Interviewer: The target is single-stranded DNA-binding protein from Gammaproteobacteria.

Target sequence: MSNDLNRCEFIGRLGADPDLNFTAKGVAVARFSLAVNKRWKDRGSGVQQEDTQWIRIVAFRGLAEVCGQYLSRGSRIFIAGEMKNRTFQDGERERRVTEIIAQEMLMLDSRGSRSATPDTSSPHRSWGQMHPAYKKD

Starting binder: GPPYKAYEVELSNGTRLLAFARRNIEHVARRLRRLIRRGLADSIDPRAEVLRVRNLETGEETDVRGVPDQ

Backbone model:
Amino acid sequence: MSNDLNRCEFIGRLGADPDLNFTAKGVAVARFSLAVNKRWKDRGSGVQQEDTQWIRIVAFRGLAEVCGQYLSRGSRIFIAGEMKNRTFQDGERERRVTEIIAQEMLMLDSRGSRSATPDTSSPHRSWGQMHPAYKKD
Amino acid sequence: GPPYKAYEVELSNGTRLLAFARRNIEHVARRLRRLIRRGLADSIDPRAEVLRVRNLETGEETDVRGVPDQ
């Protein structure tokens, strides 16, 4: 339970496939950037304007594996999570990075129907063997 | 913390979506319903209703049309 509220929500598309790695302790970590677009028409000129914000997303453990398995460049998703600011040294300079630690992910792409053999060979909890309709090629 | 759950969500237009959260079925249904109604899920018809949510681990399917918007 937190004394203060820290919650962010985004809808956007992945700029590239997630980068899935594992820590020294074996914890899965997925990293990707989410492009969040805003469009409007300039009142004076009537010209379409566009702003794109790139949001750094980090997911851990089972959600990380799910992101690596089901998401790819161009995937449209909803993300809810917690904002985390980190500092680190880059040579002599202190750098700051803002990341969103994902807590929830909803796929917003339409699910396609595909002919596939059900993956019922294991009673495991791995999401990588889940629903064939969203399996990456 | 609690494990992430995988859900399949069925919409009134036949669309099926995957959702992954630590939250329960009602939370997932409310979230998606709000996104759709507000037009924030551009790939989804804003008139689509969230009908059912199925837990992919257990196979349990819940009719969520009666779940309040709160």

All structures and binding outcomes here are computed predictions, not laboratory measurements.

The first step changes the binder's arginine 16 to methionine and phenylalanine 20 to histidine. What happens?

Designer: Predicted binding is weaker, so the starting design remains the running best. Binder Phe20 lies against target Val66, Tyr70 and Met105, while Arg16 pairs its backbone with target Arg111. The variant cannot be placed reliably. Polar histidine may suit that greasy patch poorly, but either substitution could be responsible.

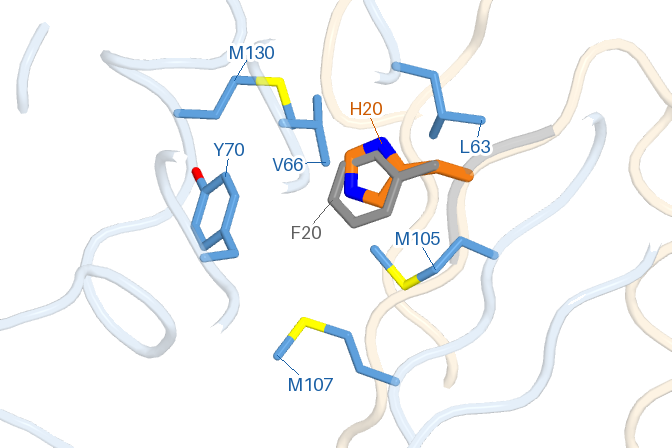
Phenylalanine 20 to histidine, overlaid on the earlier pose, with the old side chain gray, the new one orange, and target residues including Val66, Tyr70 and Met105 blue. In every panel, a dashed line is a polar contact in that particular model; only those that persist from model to model count as bonds in the text.

Interviewer: What about leucine 17 to glutamate with alanine 41 to tyrosine?

Designer: The pair is predicted to be harmful and is dropped. Both original residues touch target Leu108, where a charge or a bulky ring might fit badly. With no dependable model of this complex, that remains a guess.

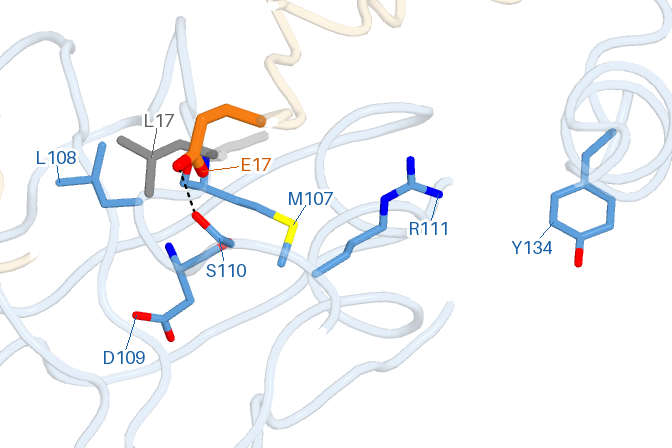
Leucine 17 to glutamate, with target Met107, Leu108 and Asp109.

Interviewer: And glycine 39 to tyrosine?

Designer: The modelled interaction gets much stronger, making this the running best. Glycine has no lasting contact, whereas tyrosine reaches from the binder's helix to target Ile11, plausibly covering exposed hydrophobic surface. Elsewhere, binder Arg23 gains a salt bridge to target Glu104, and binder Ser43 replaces Leu40 in hydrogen bonding to target Arg76.

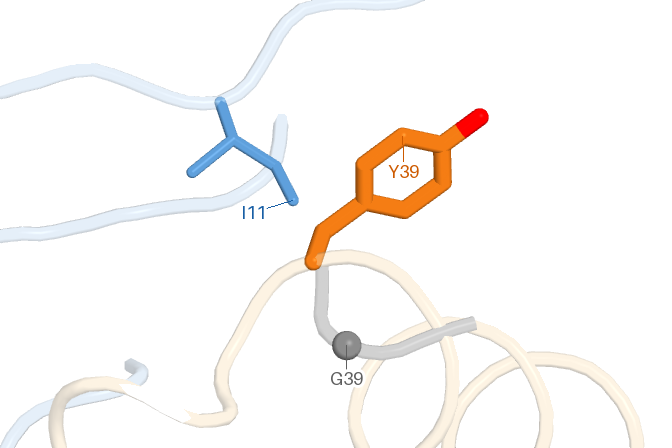
Glycine 39 to tyrosine, with target Ile11.

Interviewer: Suppose we then change tyrosine 39 to arginine?

Designer: Predicted binding weakens, so tyrosine stays. Arginine also touches target Ile11, but a flexible, charged chain probably covers it less well than an aromatic ring.

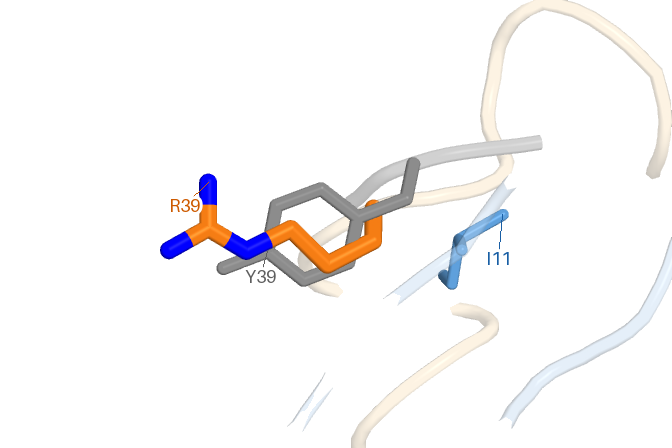
Tyrosine 39 to arginine, beside target Ile11.

Interviewer: How do alanine 6 to serine and arginine 52 to histidine fare?

Designer: By the model, that design is less likely to bind, and it is set aside. Binder Ala6 only grazes target Tyr134, serine has no regular partner, and position 52 has none in either form. Binder His27 loses its hydrogen bond to target Glu104, but contacts at the substituted sites offer little explanation.

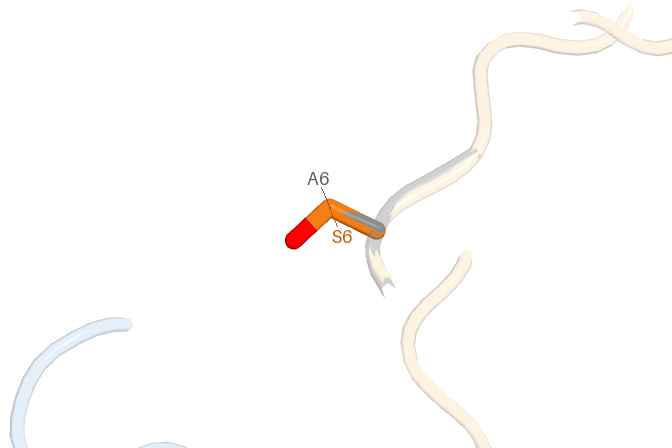
Alanine 6 to serine, with the old binder overlaid on the new pose and no target residue near enough to draw.

Interviewer: What of arginine 16 to leucine with glutamate 57 to phenylalanine?

Designer: They are predicted to be harmless, without displacing the running best. Leucine removes a positive charge near target Arg114 and adds a backbone bond to target Gly112. Phenylalanine rests on target Tyr134 and Lys135, whereas glutamate hardly reaches the target. Extra contacts need not bring a gain.

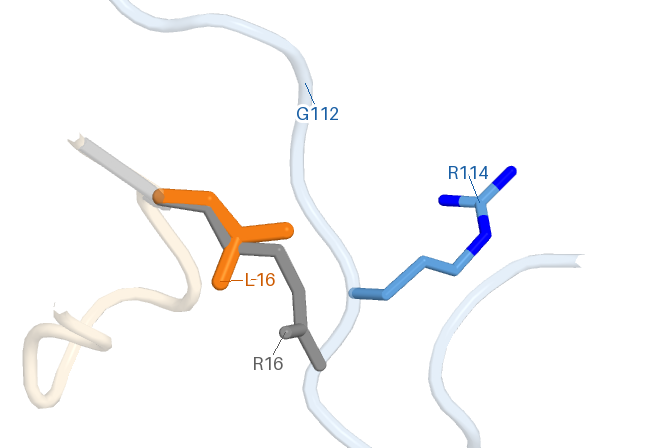
Arginine 16 to leucine, with target Gly112 and Arg114 and the old binder overlaid on the new pose.

Interviewer: And phenylalanine 20 to leucine with glutamate 57 to tyrosine?

Designer: Predicted binding is far weaker, and neither is kept. Leucine preserves the backbone pairing with target Met105 and the contact with Val66, and adds Leu63. Tyrosine meets target Ala133, while binder Leu18 leaves target Arg111. Leucine may fill the hydrophobic patch less fully than a ring, though this step cannot separate the substitutions.

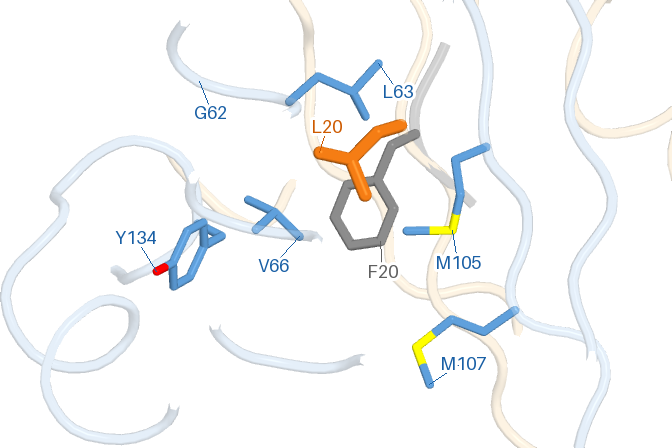
Phenylalanine 20 to leucine, with target Leu63, Val66 and Met105.

Interviewer: What does alanine 19 to tyrosine do?

Designer: It is predicted to be helpful and joins the running best. On the binder's second strand, alanine touches only target Leu106. Tyrosine also lies along target Glu104 and Met105 and hydrogen bonds to that glutamate. The binder shifts, losing its backbone bond from Arg16 to target Arg111, but the larger side chain apparently repays that cost.

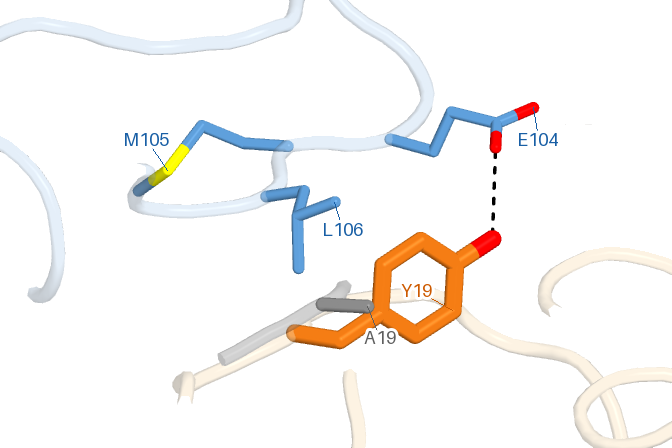
Alanine 19 to tyrosine, with target Glu104, Met105 and Leu106.

Interviewer: How about tyrosine 4 to proline?

Designer: The modelled interaction gets weaker, so tyrosine remains. From a binder loop it spans target Leu63 and Gln103, while proline reaches only Leu63. As the pose moves, binder Phe20 also loses target Met107. Proline's short reach or rigid backbone could be the cause.

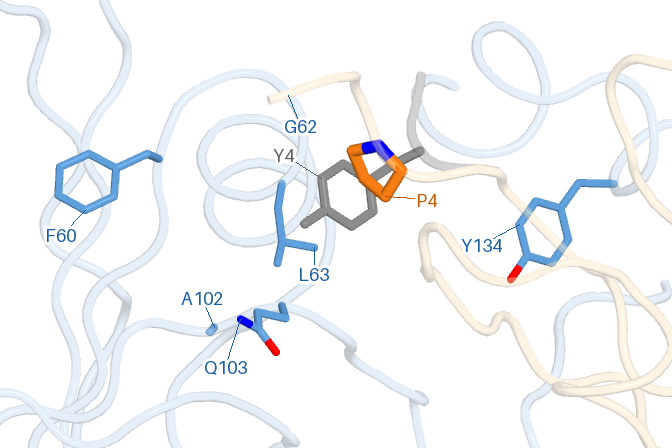
Tyrosine 4 to proline, with target Leu63, Ala102 and Gln103.

Interviewer: And threonine 15 to arginine?

Designer: Predicted binding is essentially unchanged, and the running best stands. Threonine just brushes target Ser110; arginine settles against it and hydrogen bonds to the backbone of target Leu108. The cost of ordering a long side chain may cancel the benefit.

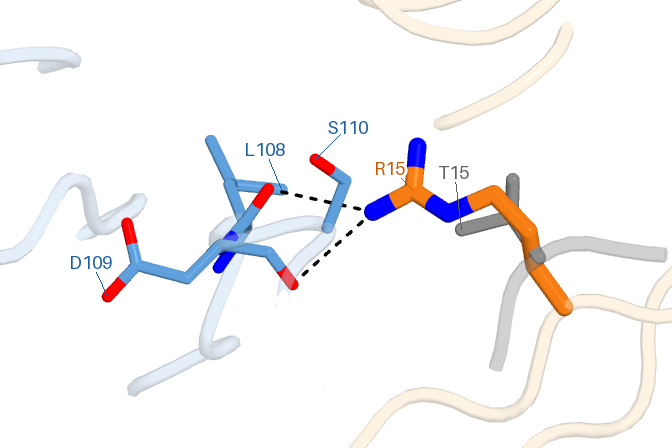
Threonine 15 to arginine, with target Leu108, Asp109 and Ser110.

Interviewer: What follows from glycine 1 to aspartate?

Designer: It is predicted to be harmless, but is not adopted. Neither residue holds a contact with the target, which probably explains why a charge at this end matters little.

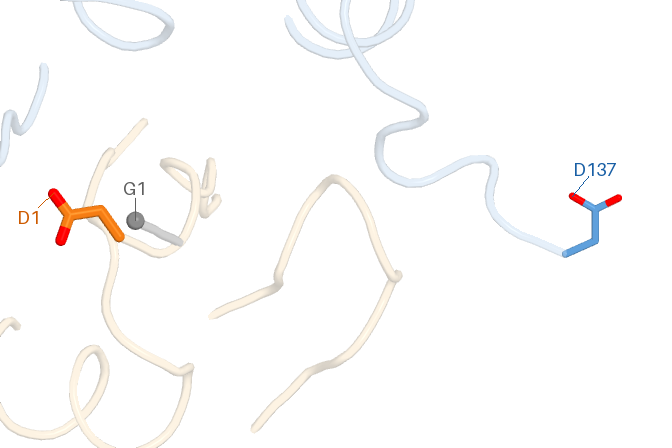
Glycine 1 to aspartate, with target Asp137.

Interviewer: The next step pairs isoleucine 25 to proline with arginine 31 to isoleucine. What is the result?

Designer: Predicted binding is stronger, and both helix substitutions carry forward. Binder Arg31 forms salt bridges with target Glu9 and Glu104 but sits near the target's positive Arg7. Isoleucine trades those interactions for hydrophobic contact with target Phe78. That trade may be the reason, although Pro25, despite lacking contacts, could influence how the helix sits.

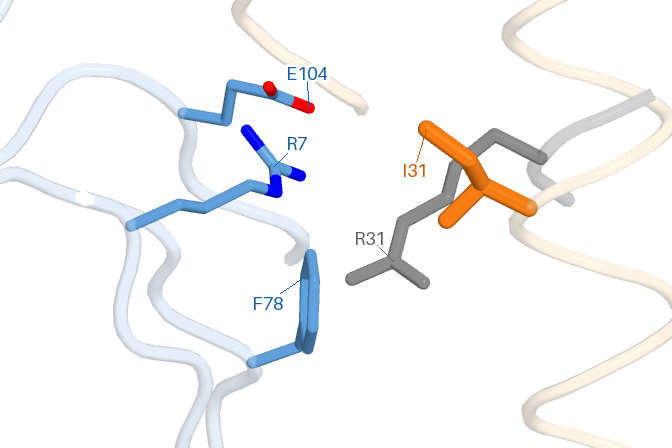
Arginine 31 to isoleucine, with target Arg7, Phe78 and Glu104 and the old binder overlaid on the new pose.

Interviewer: What about leucine 40 to aspartate?

Designer: The model makes that less likely to bind, so leucine stays. Aspartate gains a salt bridge to target Arg76 but gives up contact with target Ile11 and Leu108. Binder Asp42 also loses its own bridge to that arginine, so the loop seems to sacrifice hydrophobic packing merely to relocate a charge pair.

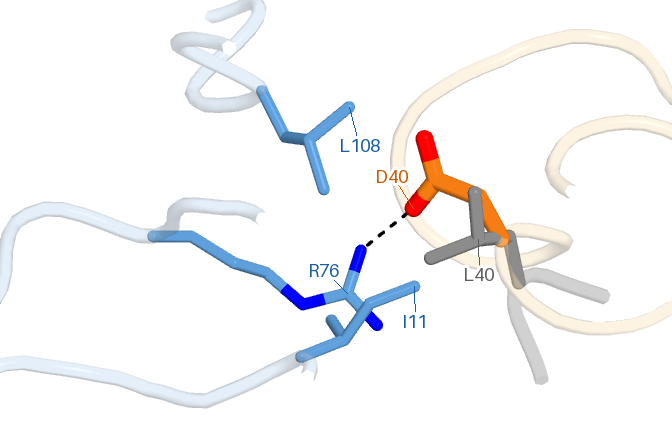
Leucine 40 to aspartate, with target Ile11, Arg76 and Leu108.

Interviewer: And asparagine 13 to serine with alanine 21 to threonine?

Designer: The modelled interaction strengthens, giving a new running best. Threonine keeps alanine's contact with target Glu104 and adds a hydrogen bond. Binder His27 also bonds to that glutamate, while binder Arg23 loses its salt bridge there. Position 13 has no steady partner either way, so threonine is the likelier contributor, though it is not tested alone.

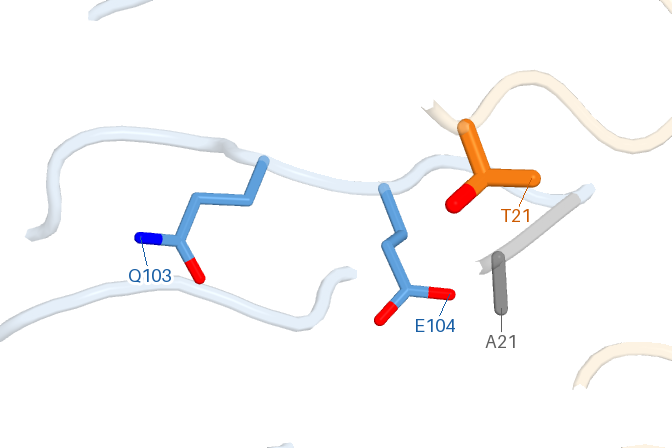
Alanine 21 to threonine, with target Gln103 and Glu104.

Interviewer: How do leucine 35 to phenylalanine and arginine 54 to phenylalanine compare?

Designer: Together they are predicted to be very harmful, and both are discarded. Binder Phe35 keeps leucine's contact with target Phe78 and adds Ile11, but binder Ile31 loses its hold on Phe78. The ring may crowd its helix neighbour. Position 54 stays off the interface, though a change there could affect the binder's fold.

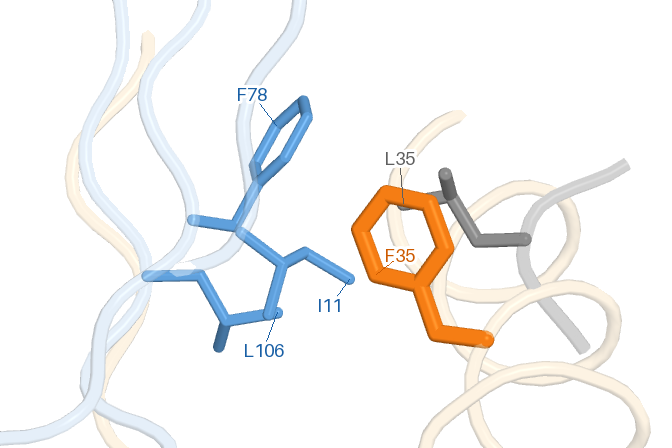
Leucine 35 to phenylalanine, with target Ile11, Phe78 and Leu106.

Interviewer: What happens with tyrosine 19 to phenylalanine and arginine 23 to asparagine?

Designer: Predicted binding stays about level, leaving the running best in place. Phenylalanine still covers target Glu104 and Leu106 without the hydrogen bond, and asparagine removes a like charge near target Arg7. Either the ring matters more than its hydroxyl, or the substitutions offset each other.

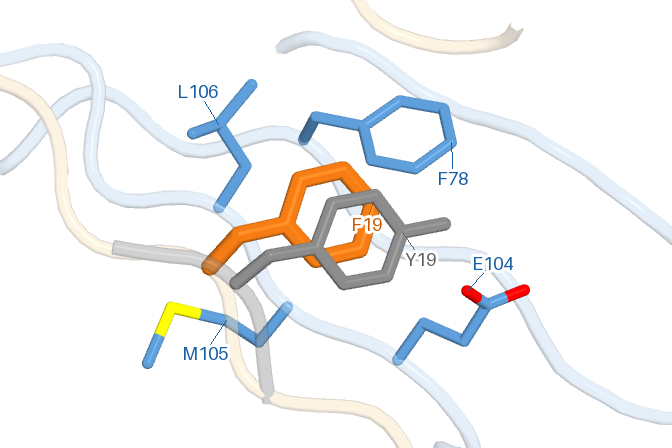
Tyrosine 19 to phenylalanine, with target Phe78, Glu104 and Leu106.

Interviewer: And leucine 17 to isoleucine with leucine 18 to asparagine?

Designer: The modelled interaction gets weaker, so both leucines remain. Isoleucine preserves the contact with target Leu106. Asparagine keeps the backbone bond to target Met107 but no longer nestles against it, suggesting that position 18 needs a hydrophobic side chain as well.

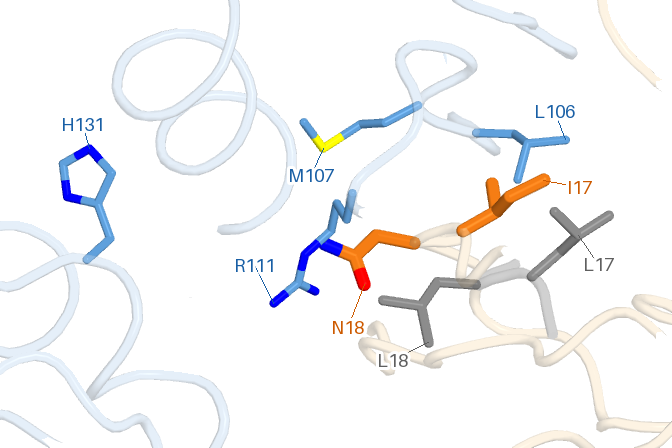
Leucine 18 to asparagine and leucine 17 to isoleucine, with target Leu106, Met107, Arg111 and His131.

Interviewer: Which design is best overall?

Designer: The one carrying Ser13, Tyr19, Thr21, Pro25, Ile31 and Tyr39. Its predicted binding is far stronger than the starting design's, and its interface is modelled with confidence.

Its sequence: GPPYKAYEVELSSGTRLLYFTRRNPEHVARILRRLIRRYLADSIDPRAEVLRVRNLETGEETDVRGVPDQ

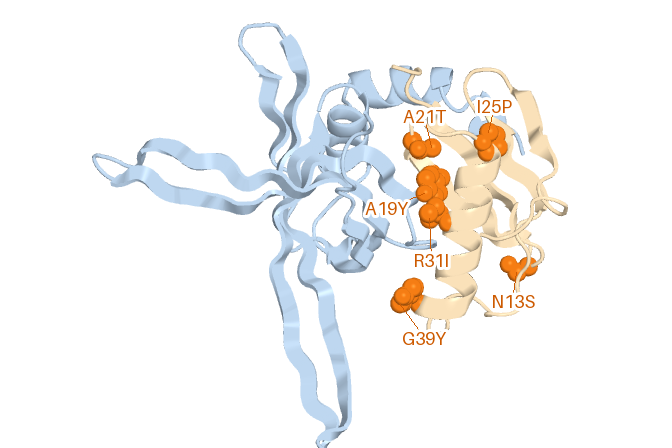
The final complex, with the target pale blue, the binder pale orange and side chains that differ from the start as orange spheres.

Interviewer: So what does this target want from a binder?

Designer: The predictions favor a strand that pairs its backbone with target Met105 and Met107 and covers the surrounding hydrophobic surface with binder Leu17, Leu18 and aromatic rings at 19 and 20. Around target Glu104, they favor hydrogen bond donors such as binder Thr21 and His27.

On the binder's helix, aliphatic Ile31 and Leu35 appear to suit target Phe78. Tyrosine is preferred at 39, although its contact with target Ile11 does not persist in the final model. In the binder's loops, Tyr4 covers target Leu63, Leu40 covers target Ile11 and Leu108, and Asp42 and Ser43 give target Arg76 polar partners.

The predictions argue against proline at binder position 4 and against trading hydrophobic contact for charge at 39 or 40. Less certainly, because those substitutions come in pairs, they discourage polar residues at 17 or 18, replacing Phe20, and enlarging Leu35.